# Fitting a helical minibinder to a bacterial PIN domain

The binder covers a mostly helical surface of a bacterial PIN domain-containing protein, where aromatic and aliphatic side chains lie alongside charged ones. It is 88 residues long and meets this surface mainly through its second helix.

Target sequence: MSRYKVLVDSSVWIQYFKKGKLPILDRLIEENLICVNELILTELIPILKKQQHYVAIDSLNSLELIPLKIDWELIREYQFMNLKNGINKVGIPDLMILQQAIEEKMTLYTLDKHFELMNEIYNFELVGKS

Starting binder sequence: MSEKEKEKSKKIREYLQKELEKLFKEYKKVIEERKGKLSEEEIENKNIIYPVIYAAYYSMKDSNKVSDEKKEKLLLNYIEVLKEIIEN

Here is the predicted structure of the unmutated complex.
């Protein structure tokens, strides 16, 4: 069974909140291809809760959740390789997302340019890159 | 429990799904028409609610993991919320 899933990070959701249109995300939603992880929920739910958007919180919690499995030695190795290649200031949450994208062979949808740089040295797929 | 009640329930859910999909299209039209009249904050608050409901709907629409009764309750709730953000 072939299963194609796109991990949509917080930068994309926040961009949608501001602009109200993101045709690539709309298409992925309509095809039921999107997923989230605990880091993404943790970044979004507090904002929604402060604004009392409870239906939105329930909706977000209903999306497909891909569990994070963290190999901390590998996370440290990714950061070392980043530094060796001139990629600086990548936060630990982004390294966790990187590990998940590589290990789960998921396509990542993000607006964070660190992932464009990391895509030059690690093997994972980015939405919008040919 | 009866076959007739199950068929009526299925038709109600199909009607609600079509109604909700019309509201998704209406929302996009209305928000574009109001961009010059609403503040950025007012638009952002609506756009926070819309996409997560949109994603949740397509996730549950054909799912075997959500009971038909829960689907009906969710559809009604989404319709109510979407009408509110369209109207206000």
């Amino acid at each position: 069974m072939s299963r194609y899933k796109v991990l949509v990070d917080s930068s994309v959701w926040i961009q949608y909140f501001k602009k109200g249109k993101l045709p690539i995300l709309d298409r992925l939603i309509e095809e039921n291809l999107i997923c989230v992880n605990e880091l993404i929920l943790t970044e979004l739910i507090p904002i929604l809760k402060k604004q009392q958007h409870y239906v939105a919180i329930d909706s977000l919690n209903s999306l497909e959740l891909i569990p994070l499995k963290i190999d901390w030695e590998l996370i440290r190795e990714y950061q070392f390789m980043n530094l060796k290649n001139g990629i600086n200031k990548v936060g630990i949450p982004d390294l966790m997302i990187l590990q998940q994208a590589i290990e789960e062979k998921m396509t990542l949808y993000t607006l964070d340019k660190h992932f464009e740089l990391m895509n030059e040295i690690y093997n994972f797929e980015l939405v919008g890159k040919s | 429990m009866s076959e007739k009640e199950k068929e009526k329930s299925k038709k109600i859910r199909e009607y609600l799904q079509k109604e909700l999909e019309k509201l998704f299209k209406e929302y996009k039209k209305v928000i574009e028409e109001r961009k010059g009249k609403l503040s950025e904050e007012e638009i952002e608050n609506k756009n926070i609610i819309y996409p997560v409901i949109y994603a949740a709907y397509y996730s549950m629409k054909d799912s075997n993991k959500v009971s038909d009764e829960k689907k009906e309750k969710l559809l009604l709730n989404y319709i109510e919320v979407l009408k509110e953000i369209i109207e206000n």

All structures and binding effects described here are computed, not measured. Each variant carries one binder mutation and is compared with the parent, the best design up to that point.

## 1. A55Y

What does A55Y do to affinity for the target? It lowers predicted affinity, so the parent stays. In helix 2, alanine rests against target I29 and L63. Tyrosine keeps L63 but trades I29 for target W13, I34 and V36. Contacts shift elsewhere too: the binder gains target K19 and I47, while its V52 and A56 lose target S59. The bulky ring probably forces the helix to sit differently.

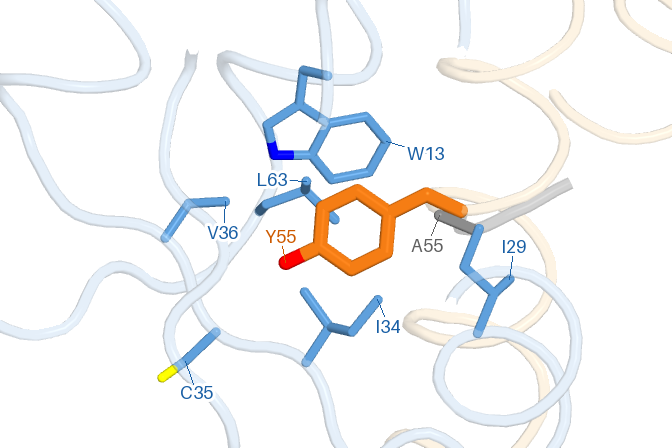
A55Y with target W13, I29, I34, V36 and L63; the old side chain is gray, the new one orange and target residues blue. Dashes in these pictures mark polar contacts in a single prediction; some don't hold up in repeat predictions, and the text doesn't count them.

## 2. N77E

Does N77E improve complementarity at the interface? Yes, in that predicted binding improves, and this variant becomes the parent. Asparagine and glutamate both only graze target V55 from helix 3, so the contacts do not explain the gain.

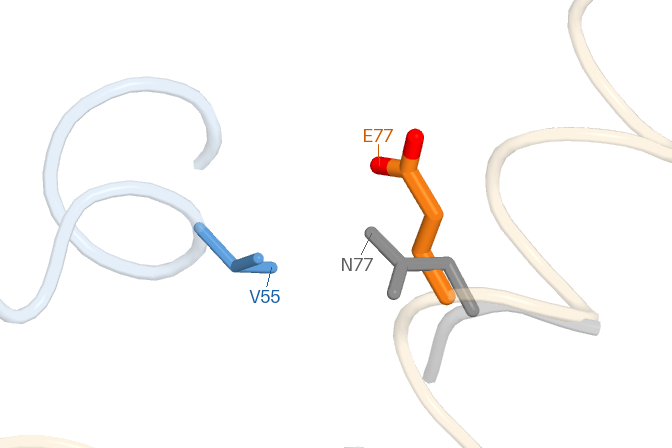
N77E with target V55.

## 3. S9R

How would S9R change the interaction with the target? It is predicted to make little difference, and serine stays. Neither side chain at this helix 1 position keeps a lasting contact with the target, so the added charge has no evident partner there.

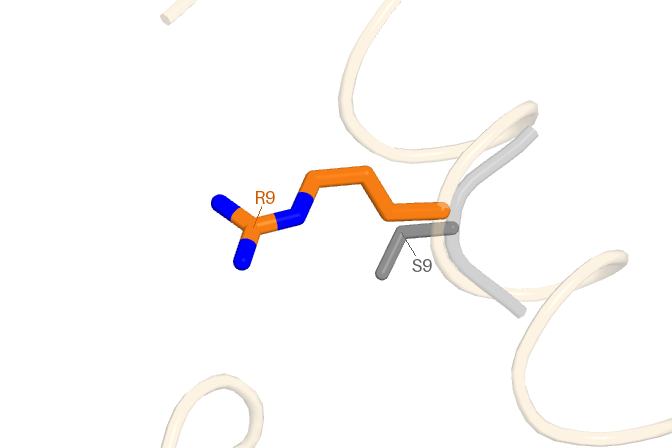
S9R, with no target residue close enough to draw.

## 4. I49L

How is binding affected by I49L? Negatively, by prediction, and the mutation is dropped. Isoleucine in helix 2 lies against target H53, whereas leucine meets target A56. Binder Y78 also loses target V55, and binder K35 comes near the similarly charged target K21. The two isomers are alike in hydrophobicity, which suggests that the position of the branch matters.

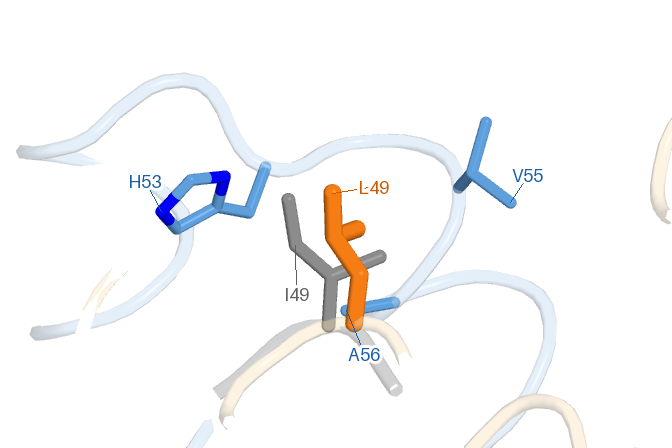
I49L with target H53, V55 and A56.

## 5. V52F

Briefly, what does V52F mean for binding? It improves modelled binding and is carried forward. Valine in the middle of helix 2 touches target A56, S59 and L60. Phenylalanine gives up S59, keeps the others, and reaches target W13, F17, L44 and L48. The ring appears to fill a hydrophobic, partly aromatic pocket that valine leaves underfilled.

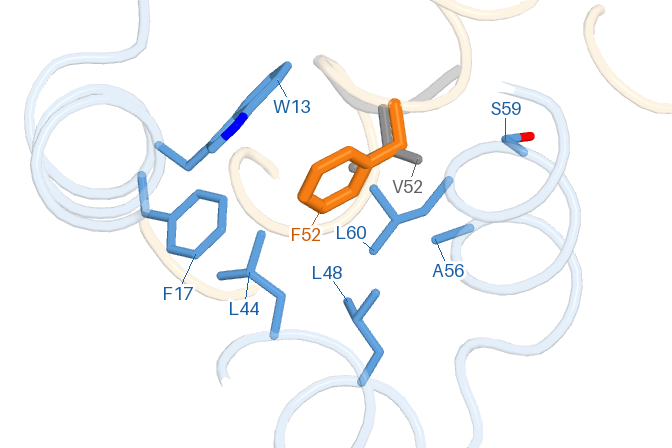
V52F with target W13, F17, L44, L48, A56, S59 and L60.

## 6. A55S

What does A55S do to affinity? Nothing meaningful: predicted affinity holds steady, and alanine stays. Serine sits against target I29 and L63 just as alanine does. Set beside the tyrosine variant, this suggests that small size matters more here than a strictly nonpolar side chain.

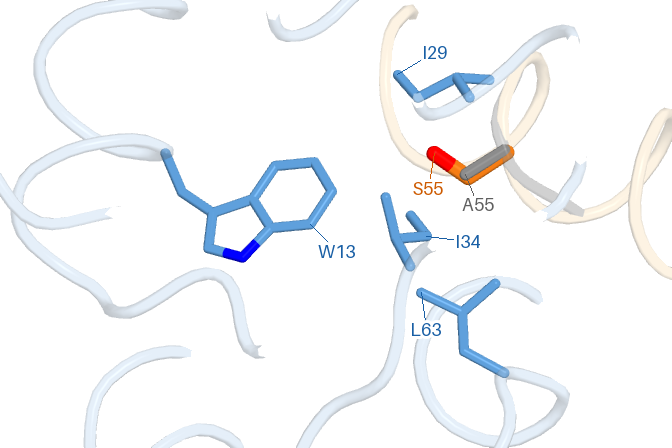
A55S with target W13, I29, I34 and L63.

## 7. A56L

Does A56L improve the fit to the target? No, predicted binding is far worse, and the parent is kept. This helix 2 alanine lies against target S59, and leucine touches target S62 as well. The likely problem is a large hydrophobic group wedged against small polar residues where the helices approach closely. An added contact need not be a favorable one.

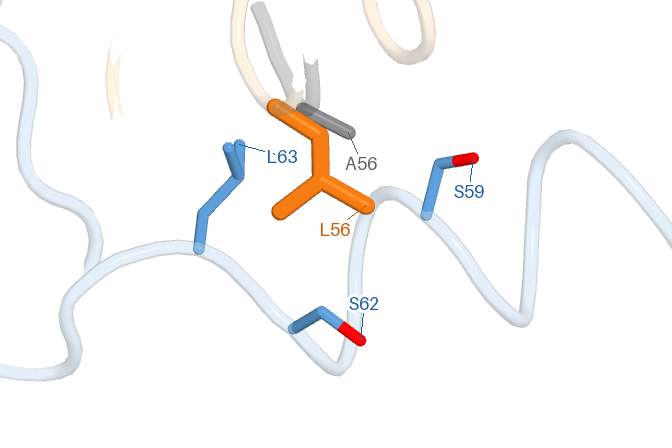
A56L with target S59, S62 and L63.

## 8. Y54M

How would Y54M change the interaction? Hardly at all, according to the prediction, so tyrosine stays. From helix 2, it lies across target D26, I29 and E30 and hydrogen-bonds to E30. Methionine keeps D26 and I29 but loses E30, while binder K35 approaches the like charge of target K21. The hydrogen bond seems dispensable, perhaps because water can satisfy the glutamate instead.

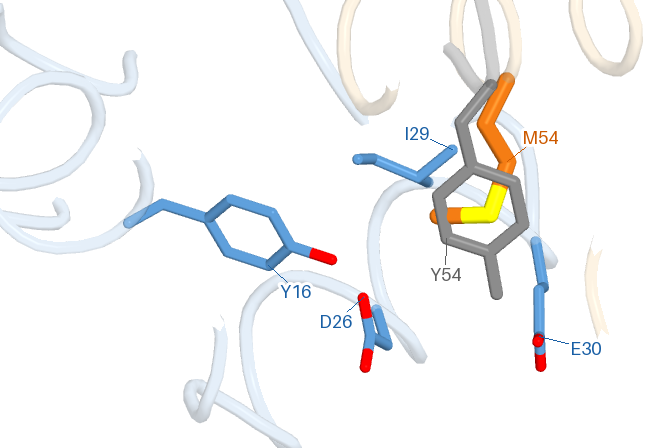
Y54M with target Y16, D26, I29 and E30.

## 9. E77Q

How is binding affected by E77Q? Predicted binding doesn't really move, and the parent keeps glutamate. Both side chains rest against target V55 in this comparison. Glutamine is similar in shape but neutral, so the negative charge appears unnecessary.

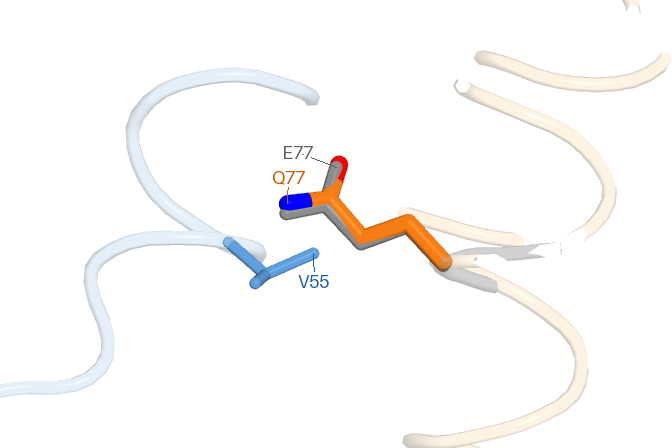
E77Q with target V55.

## 10. A55I

In short, what does A55I mean for binding? It severely impairs predicted binding and is discarded. Alanine nestles against target I29 and L63, but the isoleucine variant cannot be placed reliably on the target, so its contacts are unknown. Crowding is a plausible cause, since serine is tolerated here and both larger replacements are not.

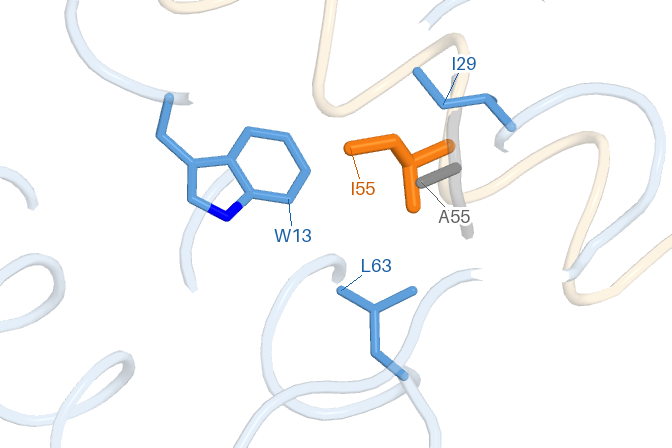
A55I with target W13, I29 and L63.

## 11. I53T

What does I53T do to affinity? It lowers computed affinity, so isoleucine stays. This helix 2 residue leans on target V55, while threonine loses that contact and only brushes target S59. Neighboring binder F52 also loses target A56. A smaller, more polar side chain probably covers the target's valine less well.

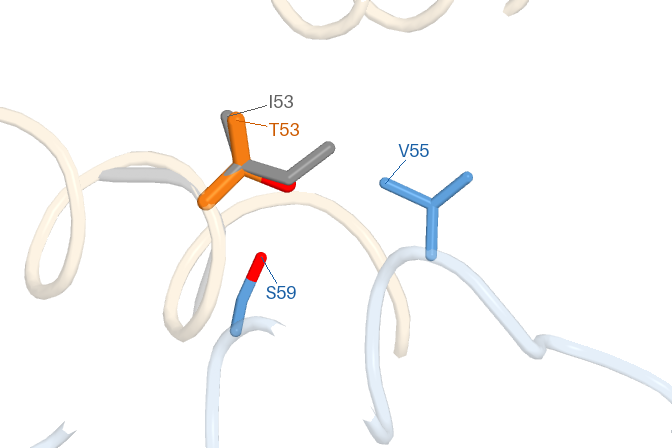
I53T with target V55 and S59.

## 12. I48L

Does I48L improve complementarity? No, predicted binding is about the same, and the parent stays. Isoleucine in helix 2 meets target F17 and L48, and leucine keeps both while adding target H53. Unlike binder position 49, this site seems to accept either branching pattern.

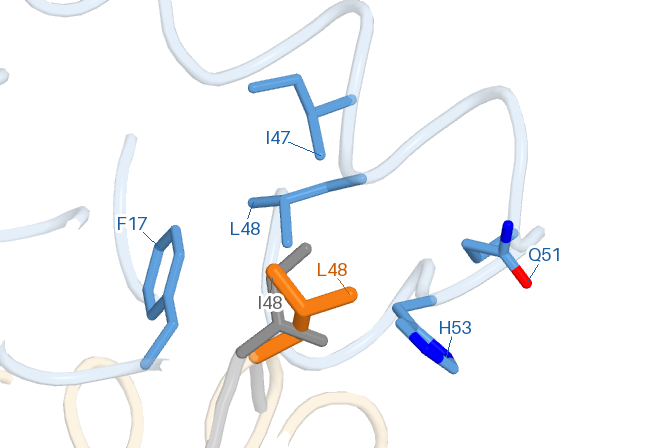
I48L with target F17, I47, L48, Q51 and H53.

## 13. P51V

How would P51V change the interaction? It is predicted to strengthen it, and this variant becomes the parent. Proline and valine both touch target W13, Y16 and F17, and binder F52 loses target L44, so the contacts alone do not explain the gain. Valine has the backbone amide hydrogen that proline lacks, and may steady helix 2 while still offering the aromatic patch a nonpolar surface.

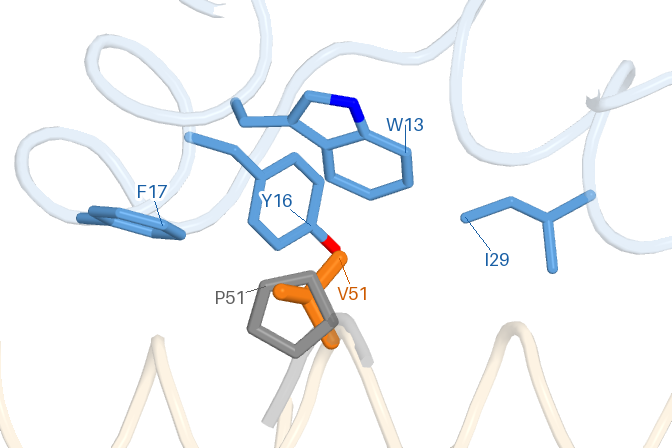
P51V with target W13, Y16, F17 and I29.

## 14. E77G

How is binding affected by E77G? Very little in the prediction, and glutamate stays. Glycine loses the contact with target V55 at no clear cost. Since glutamine and glycine both match glutamate, the earlier gain may owe more to removing asparagine than to anything glutamate supplies.

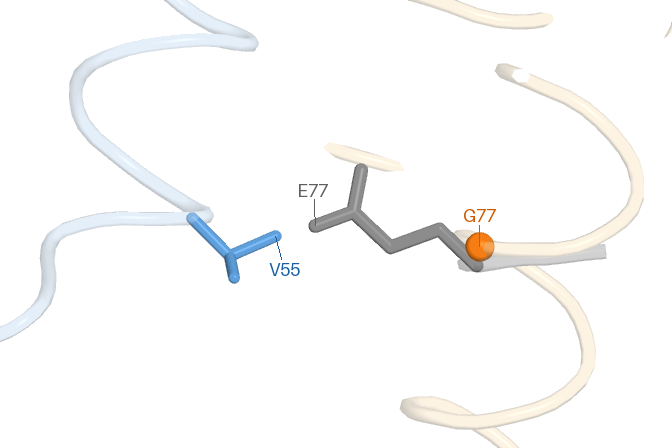
E77G with target V55.

## 15. N45S

Briefly, what does N45S mean for binding? No appreciable effect is predicted, so it is not adopted. Asparagine, early in helix 2, both lies against target H53 and hydrogen-bonds to it. The shorter serine keeps only the hydrogen bond, suggesting that the extra surface contact adds little.

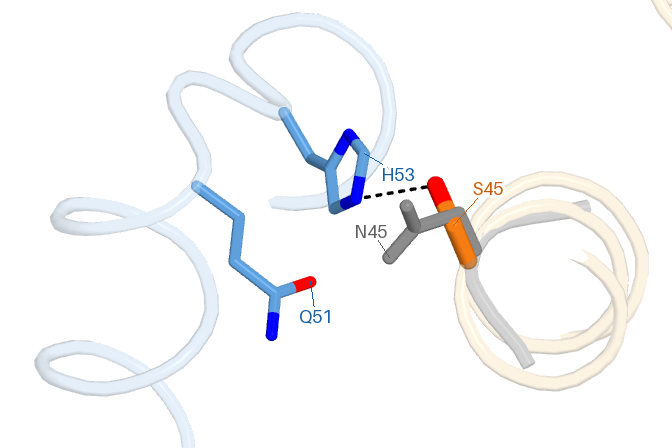
N45S with target Q51 and H53.

## 16. N45Y

What does N45Y do to affinity? Modelled affinity holds steady, and asparagine stays. Tyrosine keeps the surface contact with target H53 but loses the hydrogen bond, and binder F52 loses target L48. Taken with the serine variant, this implies that neither way of engaging H53 from this position is individually essential.

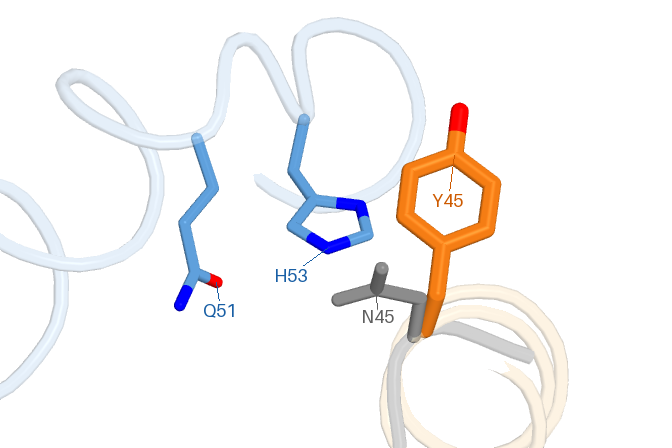
N45Y with target Q51 and H53.

## 17. Q17K

Does Q17K improve the fit at the interface? No, predicted binding is essentially unchanged, and glutamine stays. Neither residue makes a persistent target contact from this part of helix 1, which probably explains the indifference.

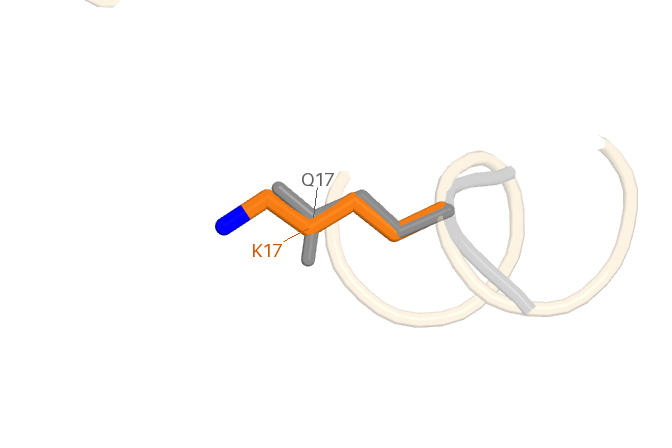
Q17K, with no target residue close enough to draw.

## What does this target want from a binder?

The best design combines N77E, V52F and P51V. Its predicted binding is far better than that of the starting design, and its interface is modelled with confidence.

Final binder sequence: MSEKEKEKSKKIREYLQKELEKLFKEYKKVIEERKGKLSEEEIENKNIIYVFIYAAYYSMKDSNKVSDEKKEKLLLEYIEVLKEIIEN

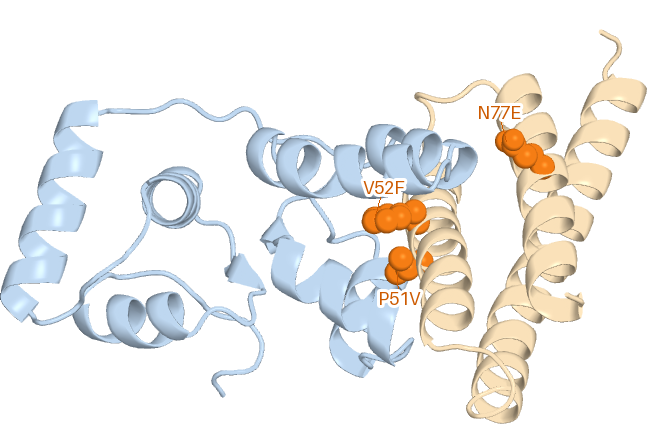
The whole final complex, with the target pale blue, the binder pale orange and side chains that differ from the start as orange spheres.

The predictions favor a hydrophobic face on binder helix 2, with side chains sized to the space available. Position 52 does better with phenylalanine than valine, reaching among target W13, F17, L48, A56 and L60. Position 51 does better with valine than proline against the target's aromatic patch. Isoleucine is favored over leucine at 49, beside target H53, and over threonine at 53, beside target V55. Either isoleucine or leucine serves at 48.

Binder positions 55 and 56 are best kept small: alanine or serine against target I29 and L63, and alanine against target S59. Bulk at these two sites is the main thing to avoid, as it brings the largest predicted losses.

The edges appear more forgiving. Binder position 54 accepts tyrosine or methionine, and 45 accepts asparagine, serine or tyrosine. At 77, glutamate is favored over asparagine, though glutamine and glycine do about as well as glutamate. Adding positive charge at 9 or 17, away from the target, brings no predicted benefit.